Side-chain edits in a minibinder against a Sutterellaceae universal stress protein

Target sequence: MKVLICTDGSTLSEKAVEAAIGVAKPLNAELVGITVIAEASLKGAPETVKRLKQIEEMTKEAGLDCTIKAVVAPAPWIGITETAKEEEVDFVVMASRGMGSIGSLLLGSETQKTLSSIDRPVLVVR

Starting binder sequence: NNEIIYVDISGINKQGEEVAFVMPFKARLLKKIIKRLEKIVEKMKDTDDKLSLSMFKQILKKTKAL

Modelled complex:
Amino acid sequence: MKVLICTDGSTLSEKAVEAAIGVAKPLNAELVGITVIAEASLKGAPETVKRLKQIEEMTKEAGLDCTIKAVVAPAPWIGITETAKEEEVDFVVMASRGMGSIGSLLLGSETQKTLSSIDRPVLVVR
Amino acid sequence: NNEIIYVDISGINKQGEEVAFVMPFKARLLKKIIKRLEKIVEKMKDTDDKLSLSMFKQILKKTKAL
């Protein structure tokens, strides 16, 4: 069983990582932790490394297997959708909103676009 | 058939914290979503984490009622 978790470095996405770990433990699931970047040159960027390292550390502390990836895609929803298919994940956990979301929107635009494109269950943490 | 249906649930994790989330999906995917949720519940059926099992069972029940 595999679970995909995406972070954009926001506090809400950190809550989503915690939730993904919480459900992966009883499933004895592998985690695939990703952050989506606009171009390959950003794979070594401090922010990219920090986001992925945080997922890896939280997962190791919880005693779970995790694969981390910097995914290059034109938009986060594309990277999430493509990775979910490529890795054959059973479900996705993500934040209801990302960095830069405005106001009281229930779901951010990237989350809405992910849901429009994906055929797997998505747990949206709010 | 491109209508998005929302299943809203809340539960309590092992730390006693409330976890609130939604599971939106396209209506045309309803059967696929049910099938994937059934796999999750079956995988967890013997877990000692009864709170997580109850959460997924609740999601499945609400989804099937659509």

The target is a universal stress protein from Sutterellaceae, and the binder is a 66-residue minibinder. The site centres on the target's last strand, Val122 to Val125, and the terminal Arg126. The binder's second strand runs alongside it, pairing backbone to backbone at target Val124. On one side lie target Leu107, Leu115 and Ser116, followed by a loop containing Asp119, Arg120 and Pro121. On the other, the binder's helices meet a largely nonpolar surface formed by target Met1, Val23, Pro26, Leu27, Phe91 and Leu123, with Asp90 at its edge.

All structures and outcomes described here are computed, and none rests on a measured affinity. Each step alters the working design, meaning the best design so far, and is compared with it. Edits always refer to binder positions.

Step 1. F21V shortens Phe21, a residue of the binder's second strand that rests against target Leu123 and Val125. Predicted binding is about the same, and the working design keeps Phe21. The variant cannot be placed on the target with confidence, so it is unclear whether valine preserves those contacts or why the loss of the ring makes so little difference.

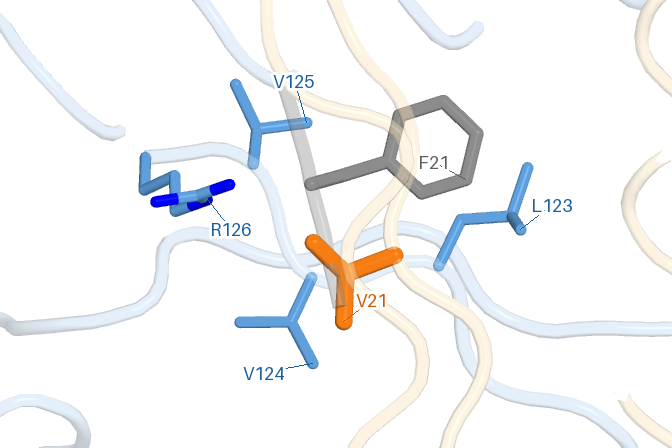
F21V near target Leu123, Val125 and Arg126, with the variant laid onto the earlier pose, the old side chain in gray, the new one in orange and target residues in blue. In every panel, a dashed line is a polar contact in that particular model; the text counts only contacts that most of the models share.

Step 2. V22S and P24A alter the second strand together. Binder Val22 pairs its backbone with target Val124 and touches Arg126, while binder Pro24 lies against target Leu107, Leu115 and Val124. The pair is predicted to strengthen binding, and both edits enter the working design. Ser22 keeps the backbone pairing and hydrogen-bonds to target Arg126. Ala24 still touches target Leu115 and adds a backbone hydrogen bond with Val122. Elsewhere, binder Ile4 and Tyr6 reach target Leu115, while binder Lys32 and Arg36 lose their bonds to target Asp119. Proline has no amide hydrogen to donate, so replacing it plausibly extends the strand pairing, although this step cannot separate the two edits.

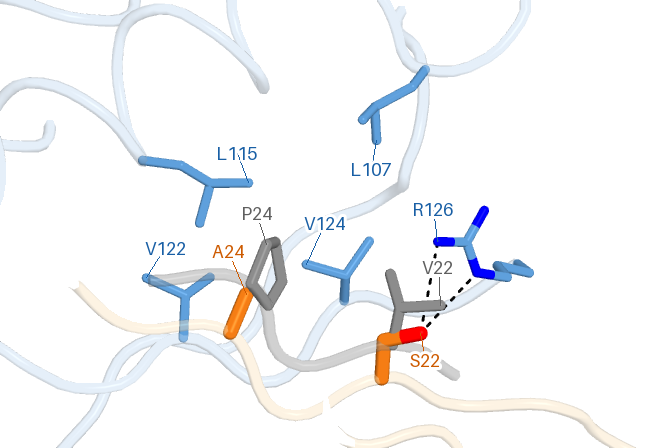
V22S and P24A beside target Leu107, Leu115, Val122, Val124 and Arg126.

Step 3. S22Y puts an aromatic ring in place of binder Ser22, which hydrogen-bonds to target Arg126 and pairs with the backbone of Val124. The edit is computed to be neutral, and Ser22 stays. Tyr22 retains the backbone pairing and lies against both target residues, but the hydrogen bond to Arg126 goes, as does a backbone bond between binder Ala20 and that arginine. The added packing may offset the lost polar contacts.

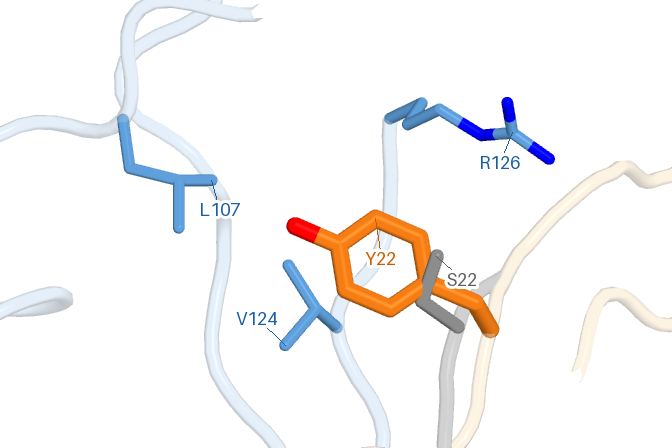
S22Y with target Leu107, Val124 and Arg126.

Step 4. L29T places a smaller, more polar residue in the binder's first helix, where Leu29 touches target Asp119. Predicted binding is essentially unchanged, and the edit is not carried forward. Thr29 has no lasting contact with the target, and binder Arg36 exchanges a hydrogen bond to the backbone of target Asp90 for a salt bridge with it. A leucine against a charged loop residue probably contributes little to begin with.

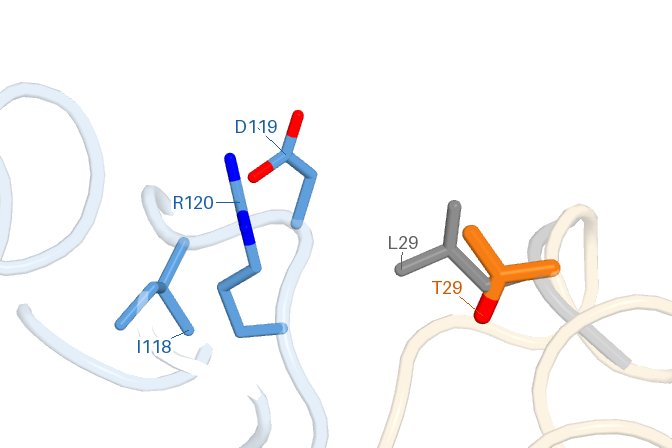
L29T near target Ile118, Asp119 and Arg120.

Step 5. K26I replaces Lys26 of the binder's second strand, which hydrogen-bonds to the backbone of target Ser116 and lies against Ser116 and Ser117. The edit is predicted to destabilize the complex severely, so Lys26 is retained. No reliable pose emerges for the variant, leaving its contacts unknown. A reasonable inference is that the end of this target helix, with its exposed carbonyl groups, suits a flexible, positively charged hydrogen-bond donor better than a branched hydrocarbon.

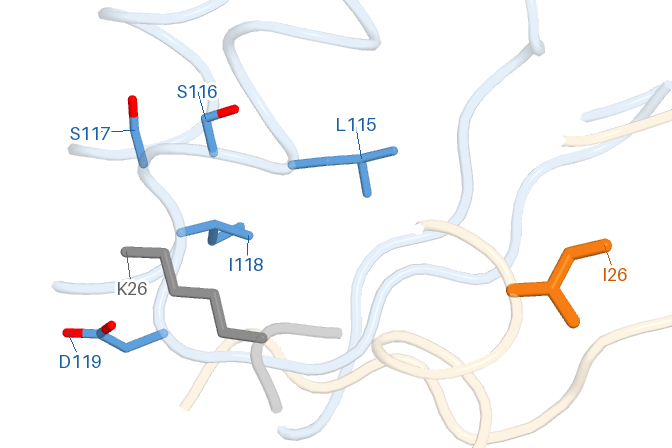
K26I, with the variant laid onto the earlier pose, beside target residues Leu115 to Asp119.

Step 6. M23F introduces a ring at binder Met23, a second-strand residue in contact with target Pro121 and Leu123. Predicted binding is stronger, and Phe23 joins the working design. It touches the same two target residues, and binder Ser52 gains a hydrogen bond to the backbone of target Gly22. The broader, more rigid side chain probably fills this nonpolar patch better than the flexible methionine.

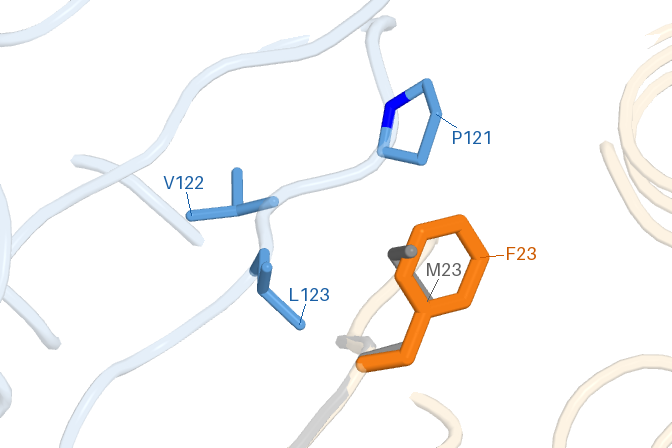
M23F with target Pro121, Val122 and Leu123.

Step 7. K26F and D49I exchange two charged binder residues for hydrophobic ones. Lys26 now forms a salt bridge with target Asp119 as well as its contacts with Ser116 and Ser117, and Asp49, in a binder loop, touches target Pro26. The combination is computed to be highly unfavorable, and neither edit is kept. Phe26 lies against target Leu115 and Ser116 without either polar bond, while Ile49 still touches Pro26. The binder shifts: its Phe21 and Phe23 gain contacts, but its Tyr6 leaves target Leu107 and Leu115, and its Ala20 loses the backbone bond to target Arg126. Step 5 makes the loss of lysine the likelier cause, though D49I may contribute.

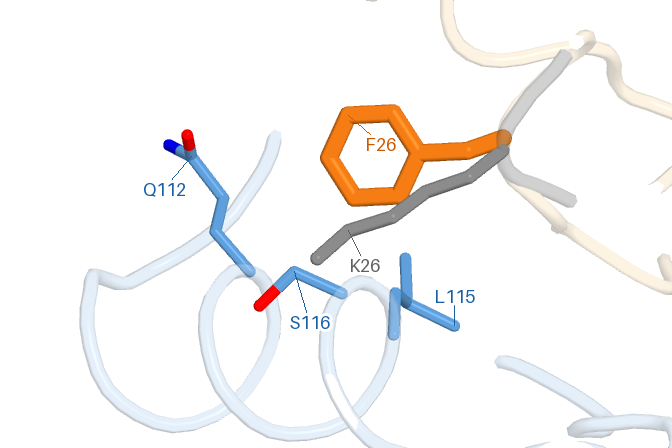
K26F near target Gln112, Leu115 and Ser116, with the old binder laid onto the new pose.

Step 8. E18K and F21M both fall in the binder's second strand. Glu18 makes no persistent contact with the target, whereas Phe21 touches target Ala19, Leu123 and Val125. Together the edits leave predicted binding about where it was, and the working design is unchanged. Lys18 likewise stays clear of the target, and Met21 keeps Leu123 and Val125 but loses Ala19. Taken with step 1, this suggests that position 21 accepts nonpolar side chains of several sizes.

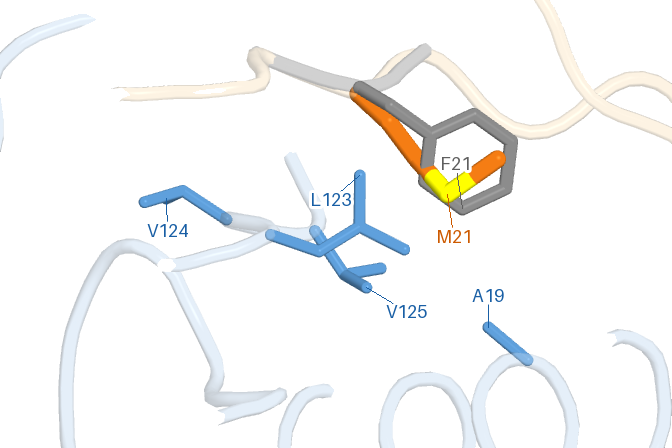
F21M beside target Ala19, Leu123, Val124 and Val125.

Step 9. R36L removes a charge from the binder's first helix, where Arg36 hydrogen-bonds to the backbone of target Asp90 and touches Asp90 and Pro121. The edit is predicted to improve binding and is carried forward. Leu36 touches both residues without the hydrogen bond. Binder Lys39 gains contact with target Met1, and binder Ser52 loses its bond to target Gly22. The contacts alone do not explain the gain. Leucine may be cheaper to shield from water here, or it may relieve repulsion from target Arg120, which lies near Arg36 in the starting design.

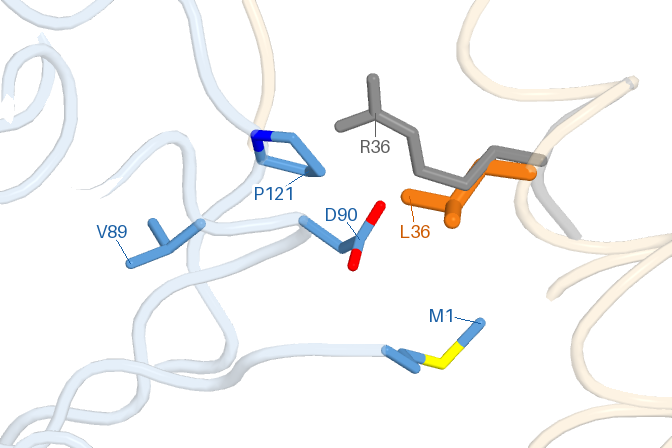
R36L among target Met1, Val89, Asp90 and Pro121.

Step 10. S52L enlarges Ser52 in the binder's second helix, which only grazes target Gly22, Val23 and Pro26. The edit is predicted to stabilize the complex, and Leu52 becomes part of the working design. It rests on target Val23, which binder Met44 now also reaches. Contacts lapse between binder Lys26 and target Ser117, and between binder Leu36 and target Pro121. Leucine probably covers a nonpolar part of the target helix that serine is too small and polar to cover well.

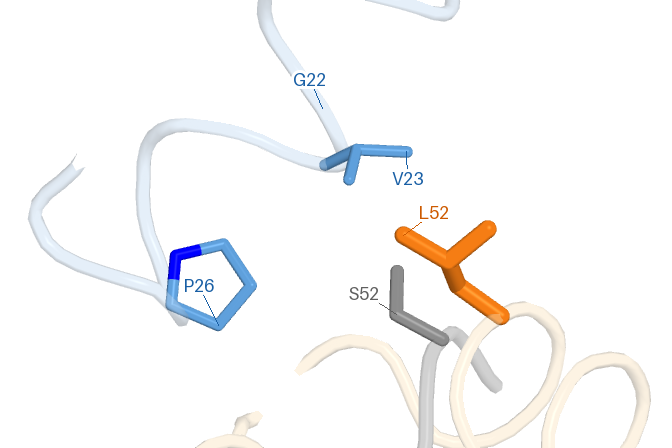
S52L facing target Gly22, Val23 and Pro26.

Step 11. D8E lengthens Asp8 in the binder's first strand, which by now has only marginal contact with target Arg126. Predicted binding is weaker, and Asp8 remains. Glu8 does form a salt bridge with Arg126, so the contacts do not account for the result. One possibility is that an exposed ion pair fails to repay the cost of ordering a longer side chain.

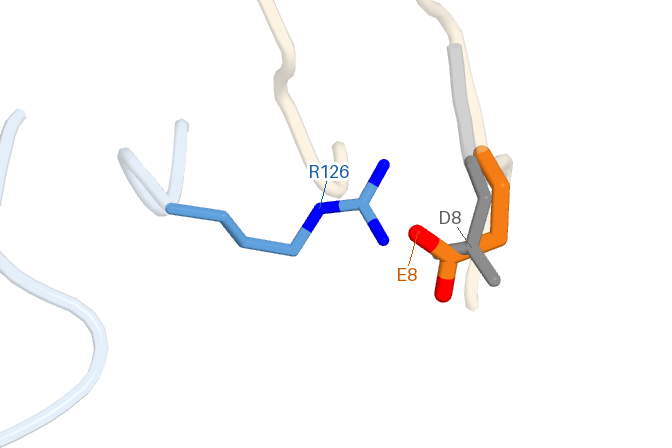
D8E and target Arg126.

Step 12. A24V adds bulk at binder Ala24, which touches target Leu115 and pairs with the backbone of Val122. There is no appreciable change in predicted binding, and alanine is kept. Val24 preserves both interactions. Binder Ile4 moves from target Leu115 to Ser116, and binder Lys26 gains a hydrogen bond to the backbone of target Ile118. The result fits the idea that this position works mainly through its backbone amide, which alanine and valine both provide.

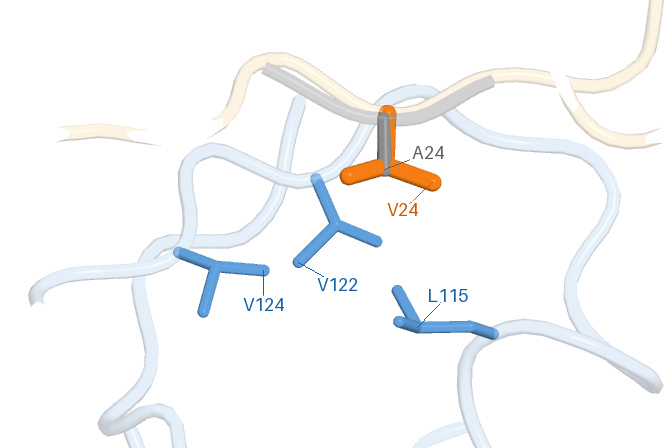
A24V with target Leu115, Val122 and Val124.

Step 13. I9V trims Ile9, a residue of the binder's first strand that just brushes target Arg126. The variant is computed to bind about as well as the working design and is not adopted. Val9 makes a backbone hydrogen bond to Arg126, while binder Met44 loses contact with target Val23. These differences may cancel, or both may be too small to matter.

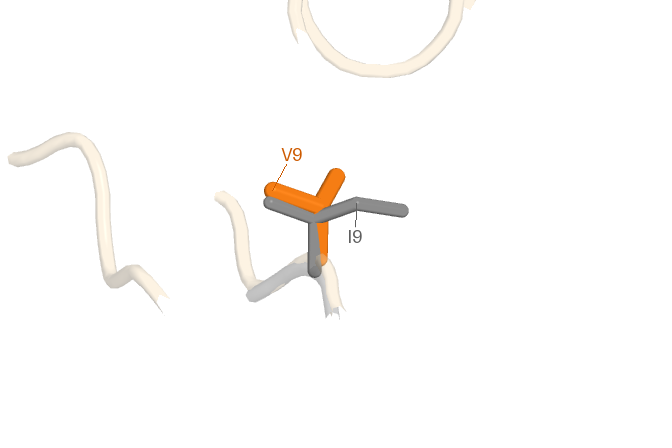
I9V, with no target residue near enough to be drawn.

Step 14. K39Y substitutes an aromatic residue for Lys39, which touches target Met1 from the binder's first helix. The edit is predicted neither to strengthen nor to weaken binding, so Lys39 stays. Tyr39 reaches target Leu27 as well as Met1. Among other adjustments, binder Leu36 takes over from Ile40 in touching Met1, and binder Met44 loses target Val23. The ring appears to redistribute the packing with little net gain.

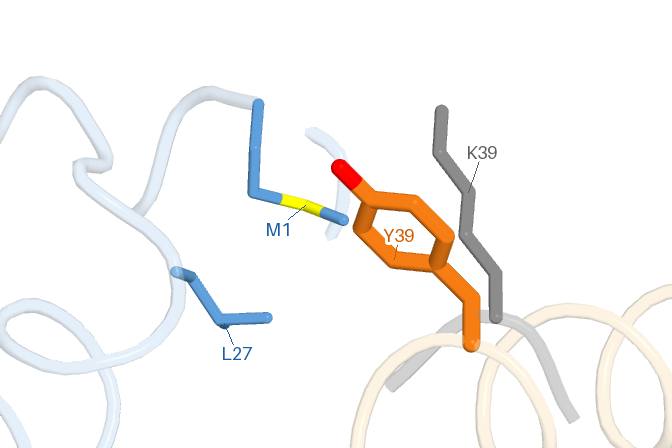
K39Y beside target Met1 and Leu27.

Step 15. A20L enlarges Ala20 in the binder's second strand, which lies against target Arg126 and shares a backbone hydrogen bond with it. The edit is predicted to impair binding, and the working design keeps alanine. Leu20 maintains both interactions, and binder Ser22 regains a hydrogen bond to Arg126, while binder Met44 loses target Val23. That same loss is tolerated in steps 13 and 14, so the contacts offer no clear explanation. A bulky hydrophobic group may fit poorly beside the target's charged terminus.

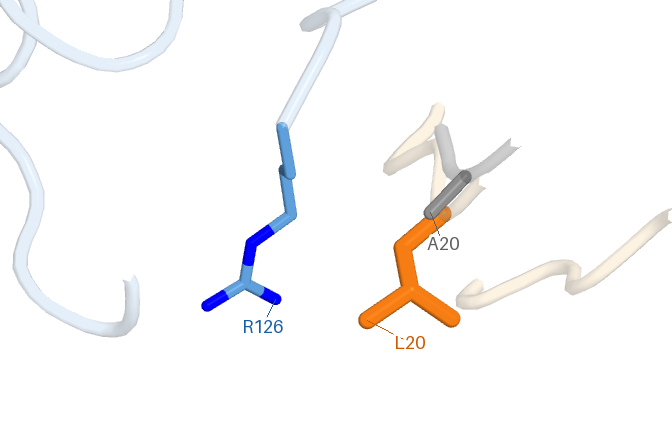
A20L next to target Arg126.

Step 16. I33V shortens Ile33, which sits against target Pro121 in the binder's first helix. Predicted binding holds level, and the edit is left out. Val33 still touches Pro121, while binder Leu29 and Leu36 gain contacts with target Arg120 and Phe91, respectively. Either branched side chain seems sufficient to cover the proline.

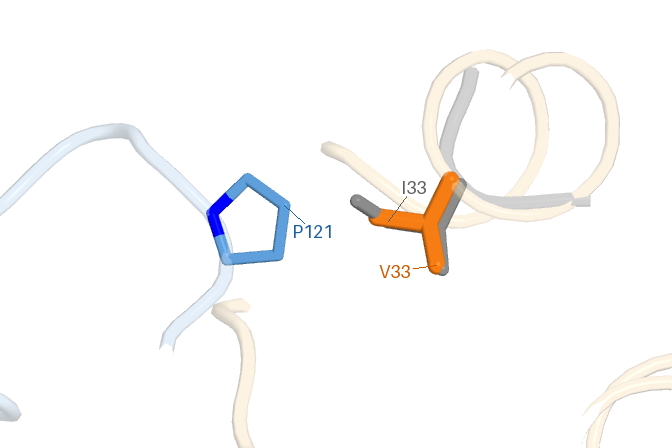
I33V against target Pro121.

Step 17. I4V makes the same substitution in the binder's first strand, where Ile4 touches target Leu115. The computed effect is negligible, and Ile4 is retained. Val4 keeps the contact with no change elsewhere, suggesting that the extra carbon of isoleucine adds little.

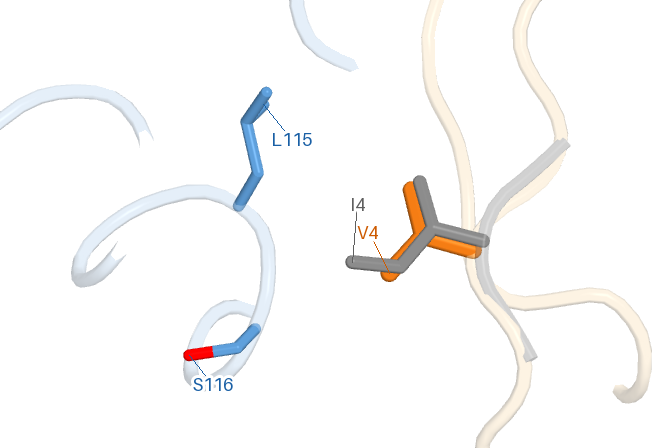
I4V near target Leu115 and Ser116.

Step 18. M44R places a charge in the binder's first helix at Met44, which contacts target Val23, Pro26 and Leu27. Predicted binding is far weaker, and Met44 stays. Arg44 has no stable contact with the target. This nonpolar patch probably offers nothing to compensate for burying a charge, so the packing supplied by methionine is lost without replacement.

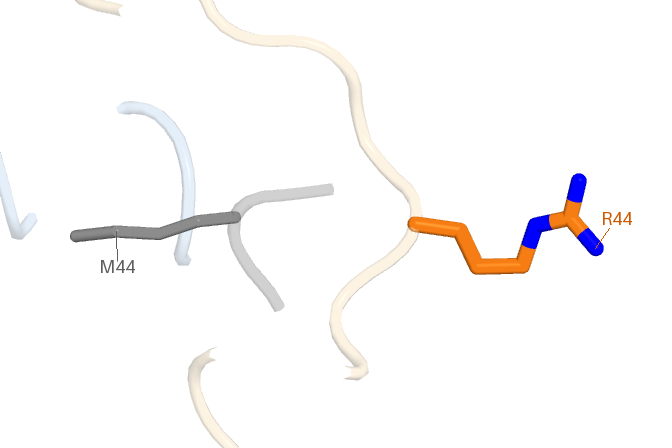
M44R, with the old binder laid onto the new pose and no target residue near enough to be drawn.

The best design overall is the working design from step 10, which carries V22S, P24A, M23F, R36L and S52L. Its predicted binding is far stronger than that of the starting design, and its interface is modelled with confidence.

Final binder sequence: NNEIIYVDISGINKQGEEVAFSFAFKARLLKKIIKLLEKIVEKMKDTDDKLLLSMFKQILKKTKAL

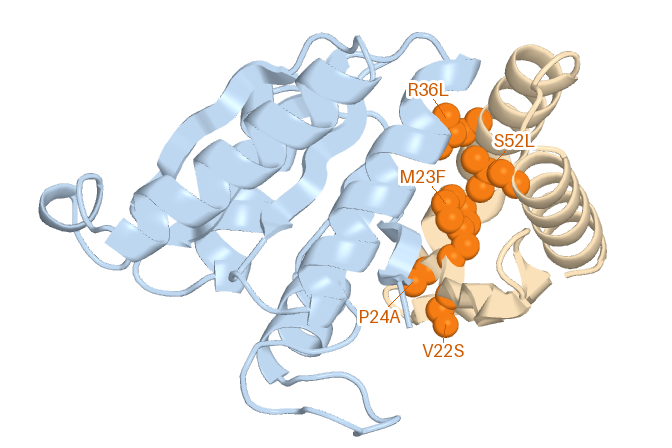
The whole final complex, with the target in pale blue, the binder in pale orange and the side chains that differ from the start as orange spheres.

Against this target, the predictions favor a binder strand whose backbone at positions 20, 22 and 24 pairs with target Arg126, Val124 and Val122. Alanine is preferred to leucine at position 20, and serine and tyrosine serve about equally at 22. Position 24 appears to need a backbone hydrogen-bond donor, which alanine or valine supplies and proline cannot. At position 26 the predictions strongly favor lysine, which reaches the backbone of target Ser116 and the charge of Asp119.

Around that strand they favor nonpolar coverage: phenylalanine at binder position 23 over target Pro121 and Leu123, methionine at 44 over target Val23, Pro26 and Leu27, and leucine at 52 over target Val23. Leucine is also preferred to arginine at 36, although it has no steady target contact in the final model. Binder positions 4, 9, 21, 29, 33 and 39 tolerate the alternatives tried. The changes to avoid are a hydrophobic replacement for Lys26, arginine at 44 and, less severely, leucine at 20 or glutamate at 8, where even an added salt bridge comes with weaker predicted binding.